# Design review: a 70-residue minibinder against a bacterial SCO family protein

Target, a bacterial SCO family protein: MKHIVLSILLVVCSASGFAKDANLPEESLYNLGSTWKNQSGEDVMLASLQGEVQIIAMIFTSCQYACPMIIADIKKIIEELPKKKQRKIHVSLFSFDPEKDTPKTLDKFSKKSSLGENWQLYTSHDDNVREMAAILGVKYKKMTNGMFSHSNIINIVDVKGVVLHQQNGINAGSSESVKILKELLR

Starting binder: MKLKIQLVRTIKAIKKLYKTSPELSKKMARELYDFLSEVDDDDDDNWVLREFKKMFKPFLPLIKIDKKRR

This is the structural model for those sequences.
Amino acid sequence: MKHIVLSILLVVCSASGFAKDANLPEESLYNLGSTWKNQSGEDVMLASLQGEVQIIAMIFTSCQYACPMIIADIKKIIEELPKKKQRKIHVSLFSFDPEKDTPKTLDKFSKKSSLGENWQLYTSHDDNVREMAAILGVKYKKMTNGMFSHSNIINIVDVKGVVLHQQNGINAGSSESVKILKELLR
Amino acid sequence: MKLKIQLVRTIKAIKKLYKTSPELSKKMARELYDFLSEVDDDDDDNWVLREFKKMFKPFLPLIKIDKKRR
Repeated sequence: MKHIVLSILLVVCSASGFAKDANLPEESLYNLGSTWKNQSGEDVMLASLQGEVQIIAMIFTSCQYACPMIIADIKKIIEELPKKKQRKIHVSLFSFDPEKDTPKTLDKFSKKSSLGENWQLYTSHDDNVREMAAILGVKYKKMTNGMFSHSNIINIVDVKGVVLHQQNGINAGSSESVKILKELLR
Repeated sequence: MKLKIQLVRTIKAIKKLYKTSPELSKKMARELYDFLSEVDDDDDDNWVLREFKKMFKPFLPLIKIDKKRR
């Protein structure tokens, strides 16, 4: 046990010595170092999301009920803020269905859902999806019909990628998410 | 969240190390896999640990072979 813990600490220390962004907190999501494709087909490093207050959630575009409701809940959170602060919030939606959710499919979904300029959708490979889902606490299971069973979690994330709050469930109360966003945007 | 991010970074560092030091990478992968297996009690609350173990999928044949020799 202690030798295993020491070996893990030595690896983490070596990786930290070669960290991609030395000013990131250790608990920052952006330390994952993954690359995702946006709806325009561009490769985006996760760390490039730094500098913006983010609302982050995982979705898949063929979801008829939960994903429209998650998007509506995110819009509701933003709408409860003063209008001048609303433009400072960015939304990043990560697909957990890389087989069906191509950049083109994400682009069609964005337009169909009337998502604004501050909304970005991302897709990647199965390994990056599994990694993101595990970190965010999103359980997901692909069913035999090609649909997914999954957790519904909205993450409030600061400019350095630290998850400050998770709003669990559909139609959950938004008061804590709004409070934290108001504090981040002071 | 900090421990989960550290574990992911460790797993990715081990996978990257395989290209330059494959025997060290395999040793570290086995040690981490055994640690995660030791703490995995099949409780539903530990599903995240099971997901981290799945990230060793490229190494599974190497790890399983070594484990059977013990």

Every structure and outcome here was computed by a structure prediction model, and none has been checked by experiment.

## K2F, I5L and E38Q

The template, meaning the running best design, was at first the starting binder. Its K2 and I5 sit on helix 1. K2 lay against target E26 and E27 and formed a salt bridge with E26, while I5 touched target E27, S28 and I135. E38, on helix 2, had no steady target contact.

Incorporating K2F, I5L and E38Q was predicted to reduce affinity, so the template stayed unchanged. The model did not settle on a placement for the mutant, which leaves its new contacts unreadable. One likely factor is that phenylalanine cannot replace lysine's charge pairing with E26.

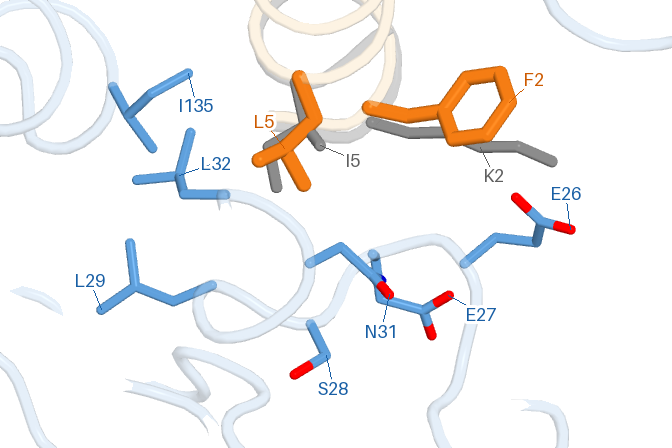
Binder substitutions K2F and I5L, with old side chains in gray, new ones in orange and target residues, including E26, E27 and I135, in blue. In every panel, a dashed line is a polar contact in that particular model; the text follows the consensus of the predictions, so the two can differ.

## R9W and K12F

Both positions are on helix 1. The template's R9 rested on target N31. K12 made a side-chain H-bond to the backbone of target L32 and a salt bridge with target E131.

R9W and K12F on this target: a probable impairment, by the model's estimate. The template was kept. Again the binding pose was too uncertain to read contacts from. Losing the positive charge opposite E131 may have contributed, though the two substitutions were not separated.

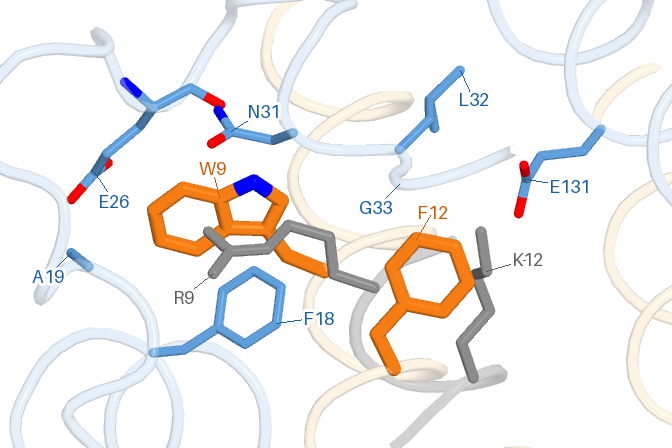
Binder substitutions R9W and K12F near target F18, N31, L32 and E131.

## K2H and K4F

This mutant returned to K2, with its salt bridge to target E26, and also changed K4, one turn of helix 1 further along. K4 made side-chain H-bonds to the backbone of target A134 and I135 and lay against I135.

Owing to K2H and K4F, the modelled complex weakened, and the template carried on without them. No dependable placement emerged. A plausible reason is the loss of polar contacts: phenylalanine has no side-chain group to H-bond with the target backbone, and histidine is a less dependable positive charge than lysine.

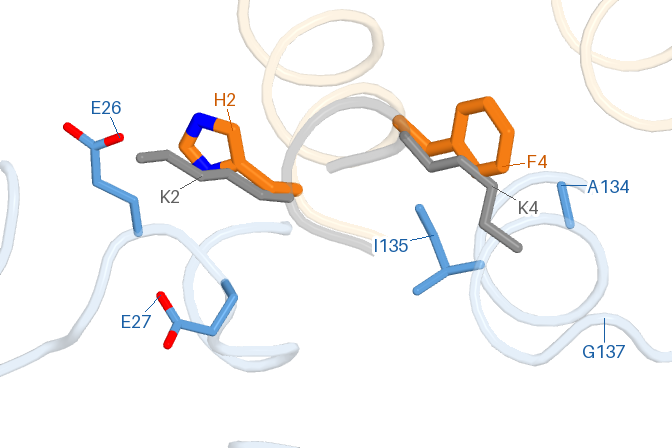
Binder substitutions K2H and K4F near target E26, E27, A134 and I135.

## M28F, V48A and M55E

M28, on helix 2, had no steady target contact. On helix 3, V48 touched target A134, and M55 lay over target R130 and E131.

Seemingly, this mutant's predicted affinity was lower than the template's, so none of the three substitutions was kept. Its contacts could not be resolved. Glutamate at 55 would bring a negative charge close to target E131, which may have hurt, but M28F and V48A were changed at the same time.

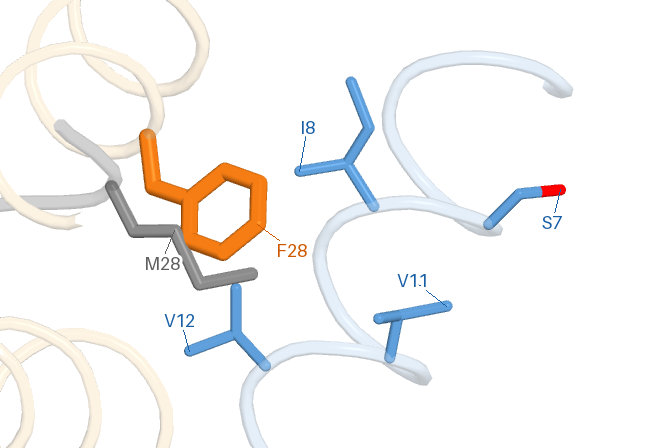
Binder substitution M28F near target I8, V11 and V12.

## T10A, V48A and M55L

T10, on helix 1, had no steady target contact. V48 and M55 still touched target A134 and the R130/E131 pair, respectively.

With T10A, V48A and M55L made, binding to the target was predicted to be better, and all three entered the template. A10 came into light contact with target L9 and V12, A48 held on to A134, and L55 touched D127 and R130. Elsewhere, M28 gained target I8 and E31 gained target I4, while K4 lost its H-bond to I135. Small, nonpolar alanine may suit the oily L9 and V12 better than threonine, though the gain belongs to the set.

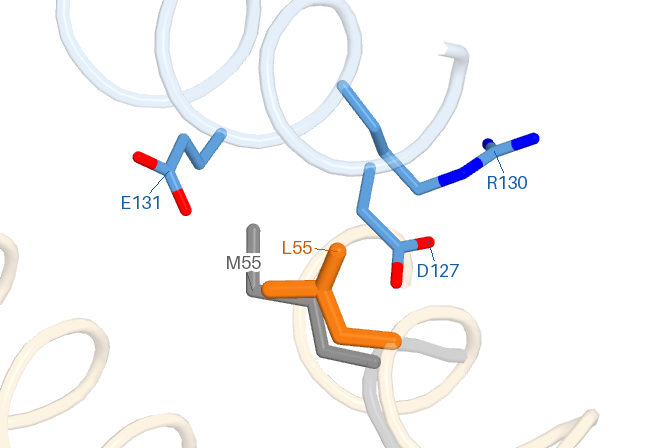
Binder substitution M55L near target D127, R130 and E131.

## K16E, Y33W and K53G

K16 on helix 1, Y33 on helix 2 and K53 on helix 3 all lacked steady target contacts in the template.

Incorporating K16E, Y33W and K53G was predicted to boost affinity, and the template took on all three. None of the new residues gained a steady contact of its own. Changes appeared elsewhere: L3 reached target V5, K4 regained I135 and I5 regained S28, while K15 lost a salt bridge with target D127 and E31 lost I4. These mixed shifts do not clearly explain the improvement.

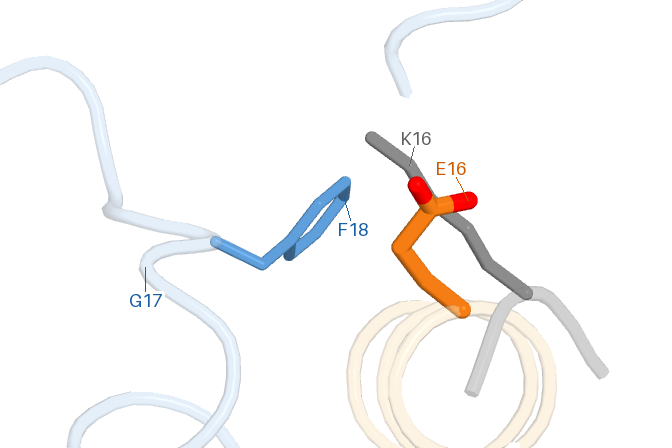
Binder substitution K16E near target G17 and F18.

## L7V, F52L and L62K

L7, on helix 1, lay against target V5. F52, on helix 3, covered target A134 and I135. L62, further along helix 3, had no steady target contact.

L7V, F52L and L62K on this target: a probable impairment, and a large one in the model's ranking. The template was left alone. The pose was not reliable enough to show what replaced the old contacts. L62K puts a charge where a nonpolar residue had been, which could disturb the binder itself, but this mutant cannot single it out.

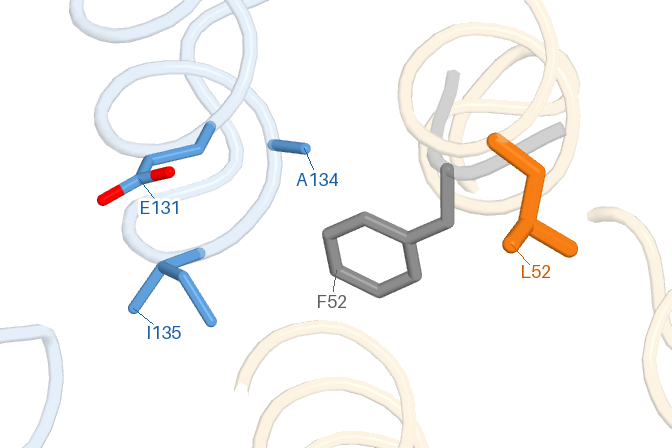
Binder substitution F52L near target E131, A134 and I135, with the variant laid onto the earlier design's pose.

## L7V and I11M

L7V was tried again, this time with I11M. Both are on helix 1. L7 touched target V5, and I11 had no steady target contact.

Owing to L7V and I11M, the modelled complex strengthened, and both joined the template. V7 kept its contact with V5, and M11 still made none. M1 gained target E27 and E31 gained I8, but K4 and V8 lost I135, and E51 lost a salt bridge with target R130. Valine is a smaller nonpolar residue that still suits V5, yet the contacts do not account for the gain.

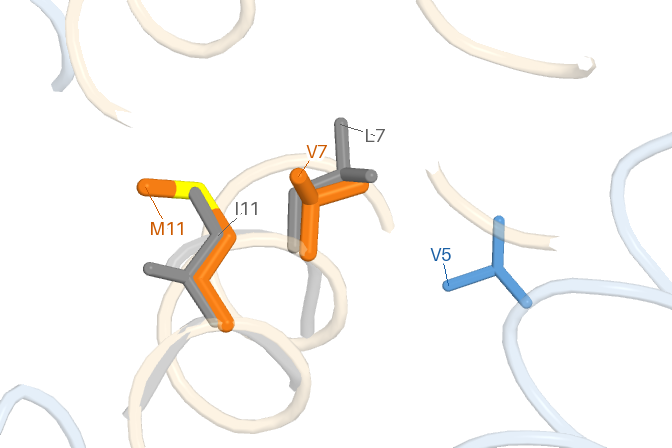
Binder substitutions L7V and I11M near target V5.

## R9Y and A48V

By now R9 touched target L9 and K20, and A48 touched target A134. This mutant put an aromatic residue at 9 and restored the starting valine at 48.

Seemingly, its predicted affinity was far lower than the template's, and the template stayed as it was. Y9 touched target L9, F18 and N31, and V48 kept A134. K4, I5 and V8 all gained I135, whereas M1 lost E27 and E51 lost A134. On contacts alone this does not look like a large setback, so the cause remains unclear.

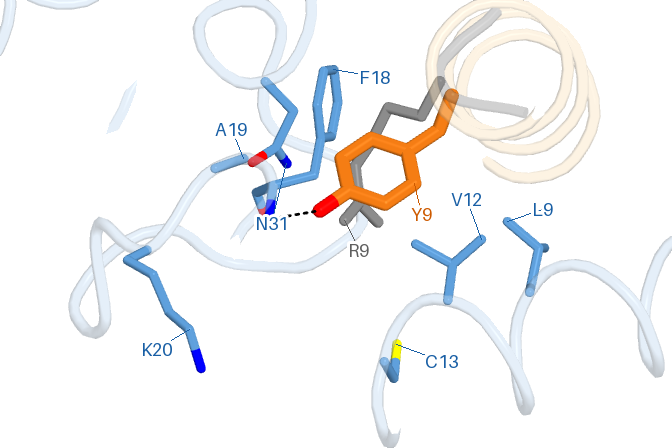
Binder substitution R9Y near target L9, F18, K20 and N31.

## I5F and E31K

I5, on helix 1, touched target E27 and S28. E31, on helix 2, lay against target I8.

With I5F and E31K made, binding was predicted to be poorer, and neither was adopted. F5 spread over E27, S28, L29 and I135, and K31 still touched I8. E51 regained its salt bridge with target R130, while M1 lost V163. More contacts did not bring a better prediction; the bulkier ring at 5 may simply fit less well, though E31K also reversed a charge.

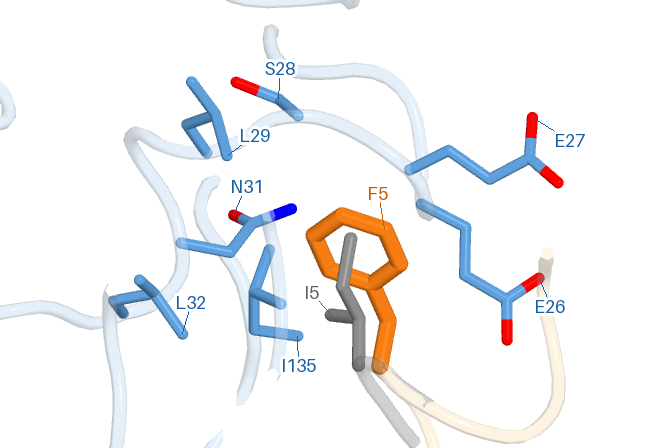
Binder substitution I5F near target E27, S28, L29 and I135.

## M28F, F52R and L55I

M28 now lay against target I8, V11 and V12. F52 covered target A134 and I135, and L55 touched target D127, R130 and E131.

Incorporating M28F, F52R and L55I was predicted to reduce affinity sharply, so the template did not change. The new contacts could not be trusted. Arginine at 52 would set a charge against the nonpolar side chains of A134 and I135, a probable cost, but all three positions had been in contact with the target.

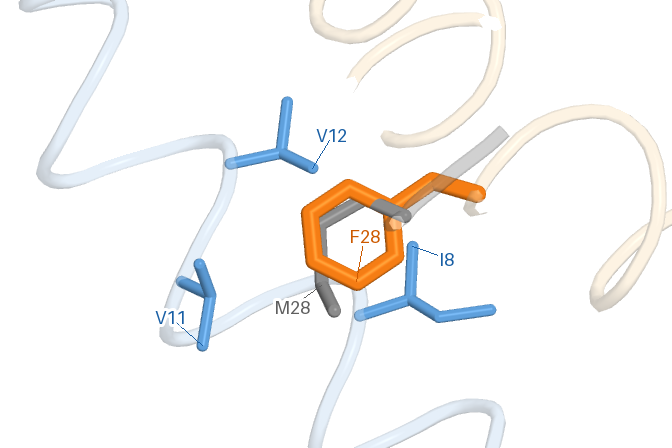
Binder substitution M28F near target I8, V11 and V12.

## M1I, I14L and L55D

M1, in the loop before helix 1, touched target E27, I135 and V163. I14, on helix 1, touched target I8 and V12. L55 still spanned D127, R130 and E131.

M1I, I14L and L55D on this target: a probable impairment, again a large one, and the template went forward unaltered. The mutant's interface was left unresolved. Aspartate at 55 would be expected to meet repulsion from target D127 and E131, although its share of the loss is unknown.

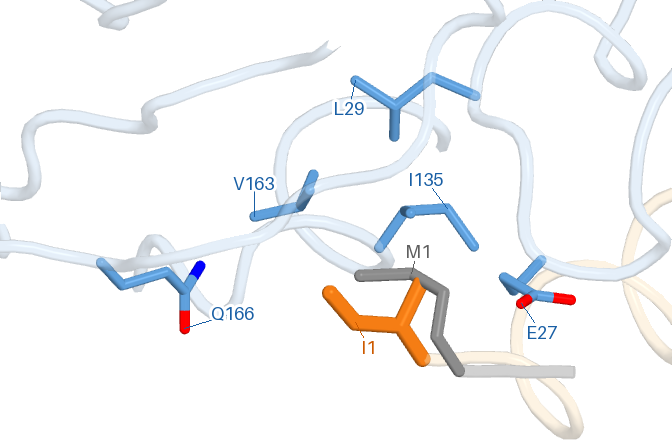
Binder substitution M1I near target E27, I135 and V163.

## A48V, L55R and L60R

All three positions are on helix 3. A48 touched target A134, L55 kept its contacts with D127, R130 and E131, and L60 had no steady target contact.

Owing to A48V, L55R and L60R, the modelled complex weakened greatly, and the template was retained. No firm pose was available for comparison. Arginine at 55 might pair with the acids there, but it would also face the like charge of target R130, which may be part of the problem.

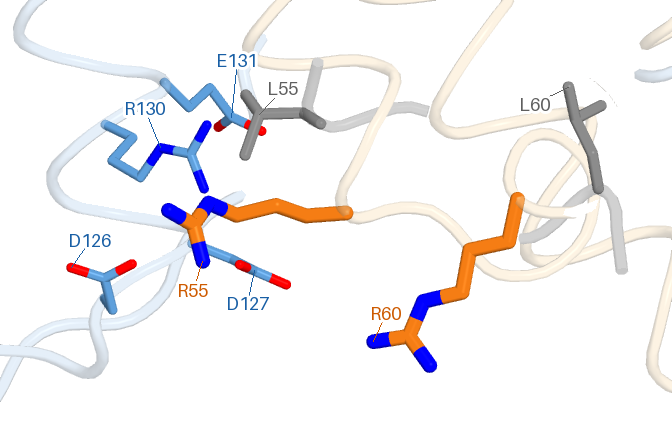
Binder substitutions L55R and L60R near target D127, R130 and E131, with the variant laid onto the earlier design's pose.

## A10T and L55I

A10, on helix 1, made slight contact with target I8 and L9. L55 held its place over D127, R130 and E131. A10T restored the starting residue.

Seemingly, this mutant's predicted affinity was far lower than the template's, so A10 and L55 remained. Its contacts were not defined. Threonine's polar group may be a poor match for I8 and L9, while isoleucine is as nonpolar as leucine but differently shaped. The pair leaves the blame undivided.

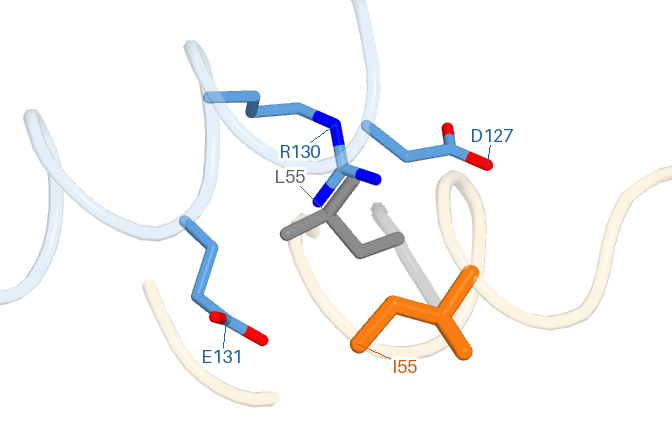
Binder substitution L55I near target D127, R130 and E131.

## K12E and D44E

K12, on helix 1, H-bonded through its side chain to the backbone of target L32 and formed a salt bridge with E131. D44, at helix 3, formed a salt bridge with target K139.

With K12E and D44E made, binding was predicted to be comparable, and the template was not replaced. E12 made a side-chain H-bond to the backbone of target G33 but sat near the like charge of E131. E44 kept the K139 salt bridge. The new H-bond, along with one regained by K4 to the backbone of I135, may have offset the lost charge pairing.

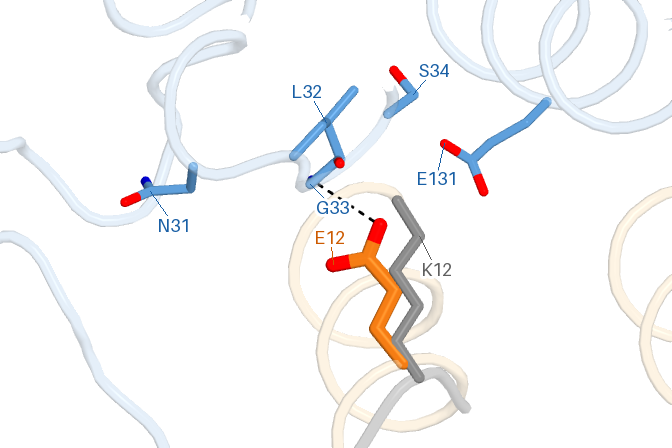
Binder substitution K12E near target L32, G33 and E131.

## Q6W and W47D

Q6, on helix 1, touched target L9. W47, on helix 3, covered target A134, G137, V138 and K139.

Incorporating Q6W and W47D was predicted to reduce affinity sharply, and the template kept both original residues. The model gave no dependable view of the new side chains. Replacing a broad aromatic residue with small, charged aspartate probably sacrificed much of the contact around A134 and G137, but Q6W may also have played a part.

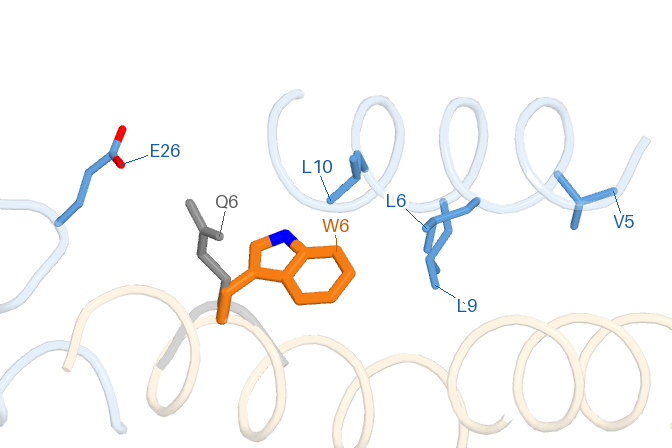
Binder substitution Q6W near target L6, L9 and E26.

## D40E and F52L

D40, in a loop, had no steady target contact. F52 touched target A134 and I135. F52L had appeared before, alongside L7V and L62K.

D40E and F52L on this target: a probable improvement, and both were carried into the template. E40 still made no steady contact, and L52 kept A134 but gave up I135. On helix 1, I5 and V8 gained I135, and K4 H-bonded to its backbone. A smaller residue at 52 may have left I135 more available to helix 1, though D40E was not tested apart.

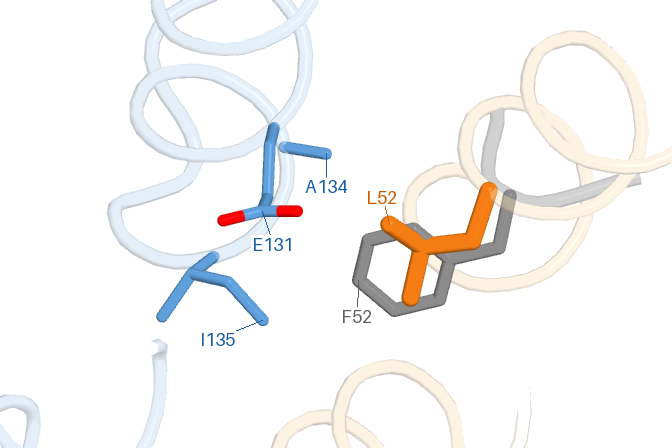
Binder substitution F52L near target E131, A134 and I135.

## L17F, L24F and L32Q

L17, on helix 1, touched target V12, A15 and S16. On helix 2, L24 touched target V11 and L32 touched target I8.

Owing to L17F, L24F and L32Q, the modelled complex weakened greatly, and the template was not updated. F17 kept only A15, F24 lost its steady contact, and Q32 just grazed I8. L3 also lost target K2 and V5, and K4 lost its H-bond to I135. Polar glutamine is a poor match for oily I8, and the larger rings did not preserve the leucines' contacts.

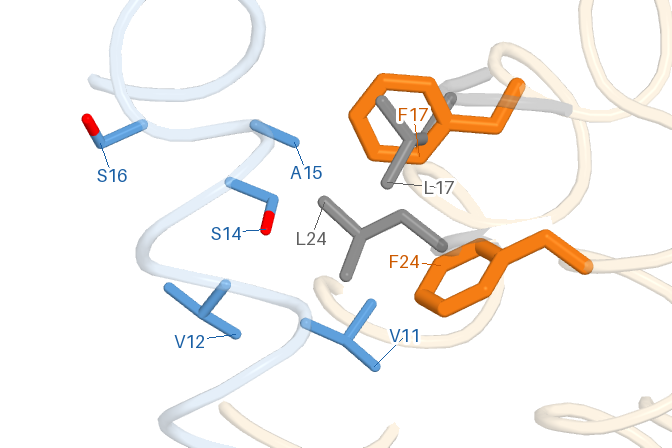
Binder substitutions L17F and L24F near target V11, V12, A15 and S16.

## The best design

The best design was the template carrying D40E and F52L on top of T10A, V48A, M55L, K16E, Y33W, K53G, L7V and I11M. It was predicted to be far better than the starting binder.

Final binder: MKLKIQVVRAMKAIKELYKTSPELSKKMARELWDFLSEVEDDDDDNWALRELGKLFKPFLPLIKIDKKRR

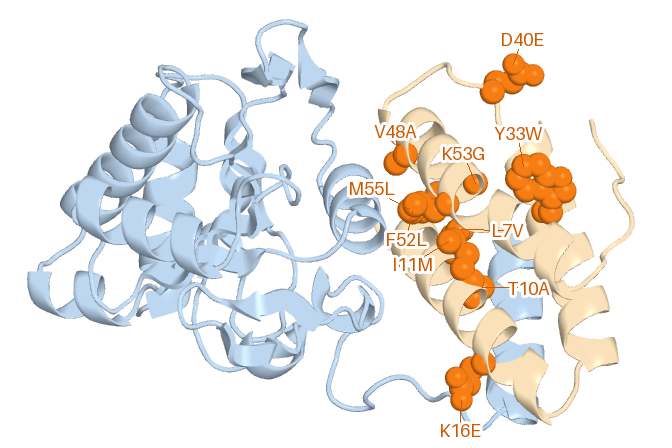
The whole final complex, with the target in pale blue, the binder in pale orange and the side chains that differ from the start as orange spheres.

## What this target wants from a binder

The predictions favor a nonpolar core on helices 1 and 2. I5 and V8 meet target I135, L17 and M28 meet V12, and L24 and L32 meet V11 and I8. Compact aliphatic residues look safest here. Mutants with phenylalanine at 5, 17, 24 or 28 all fared worse, as did one with leucine at 5, but each carried other substitutions.

Around this core, lysines at 2, 4 and 12 supply polar contacts: K2 near E26, K4 to the backbone of I135, and K12 to the backbone of L32 and to E131. Aromatic replacements there came only in poorer mutants. Position 12 has some latitude, since glutamate was about neutral alongside D44E. An acid at 44 suits target K139.

On helix 3, the predictions favor keeping W47 broad and aromatic, 48 and 52 small to medium and nonpolar, and 55 as leucine. Every mutant that placed isoleucine or a charged residue at 55 did worse, though never on its own. Returning 48 to valine also appeared only in poorer mutants.

Two cautions remain. More contacts did not guarantee a better prediction, as I5F with E31K showed. And several favorable changes lay away from the target, so their benefit is best treated as belonging to the combination until each is tested alone.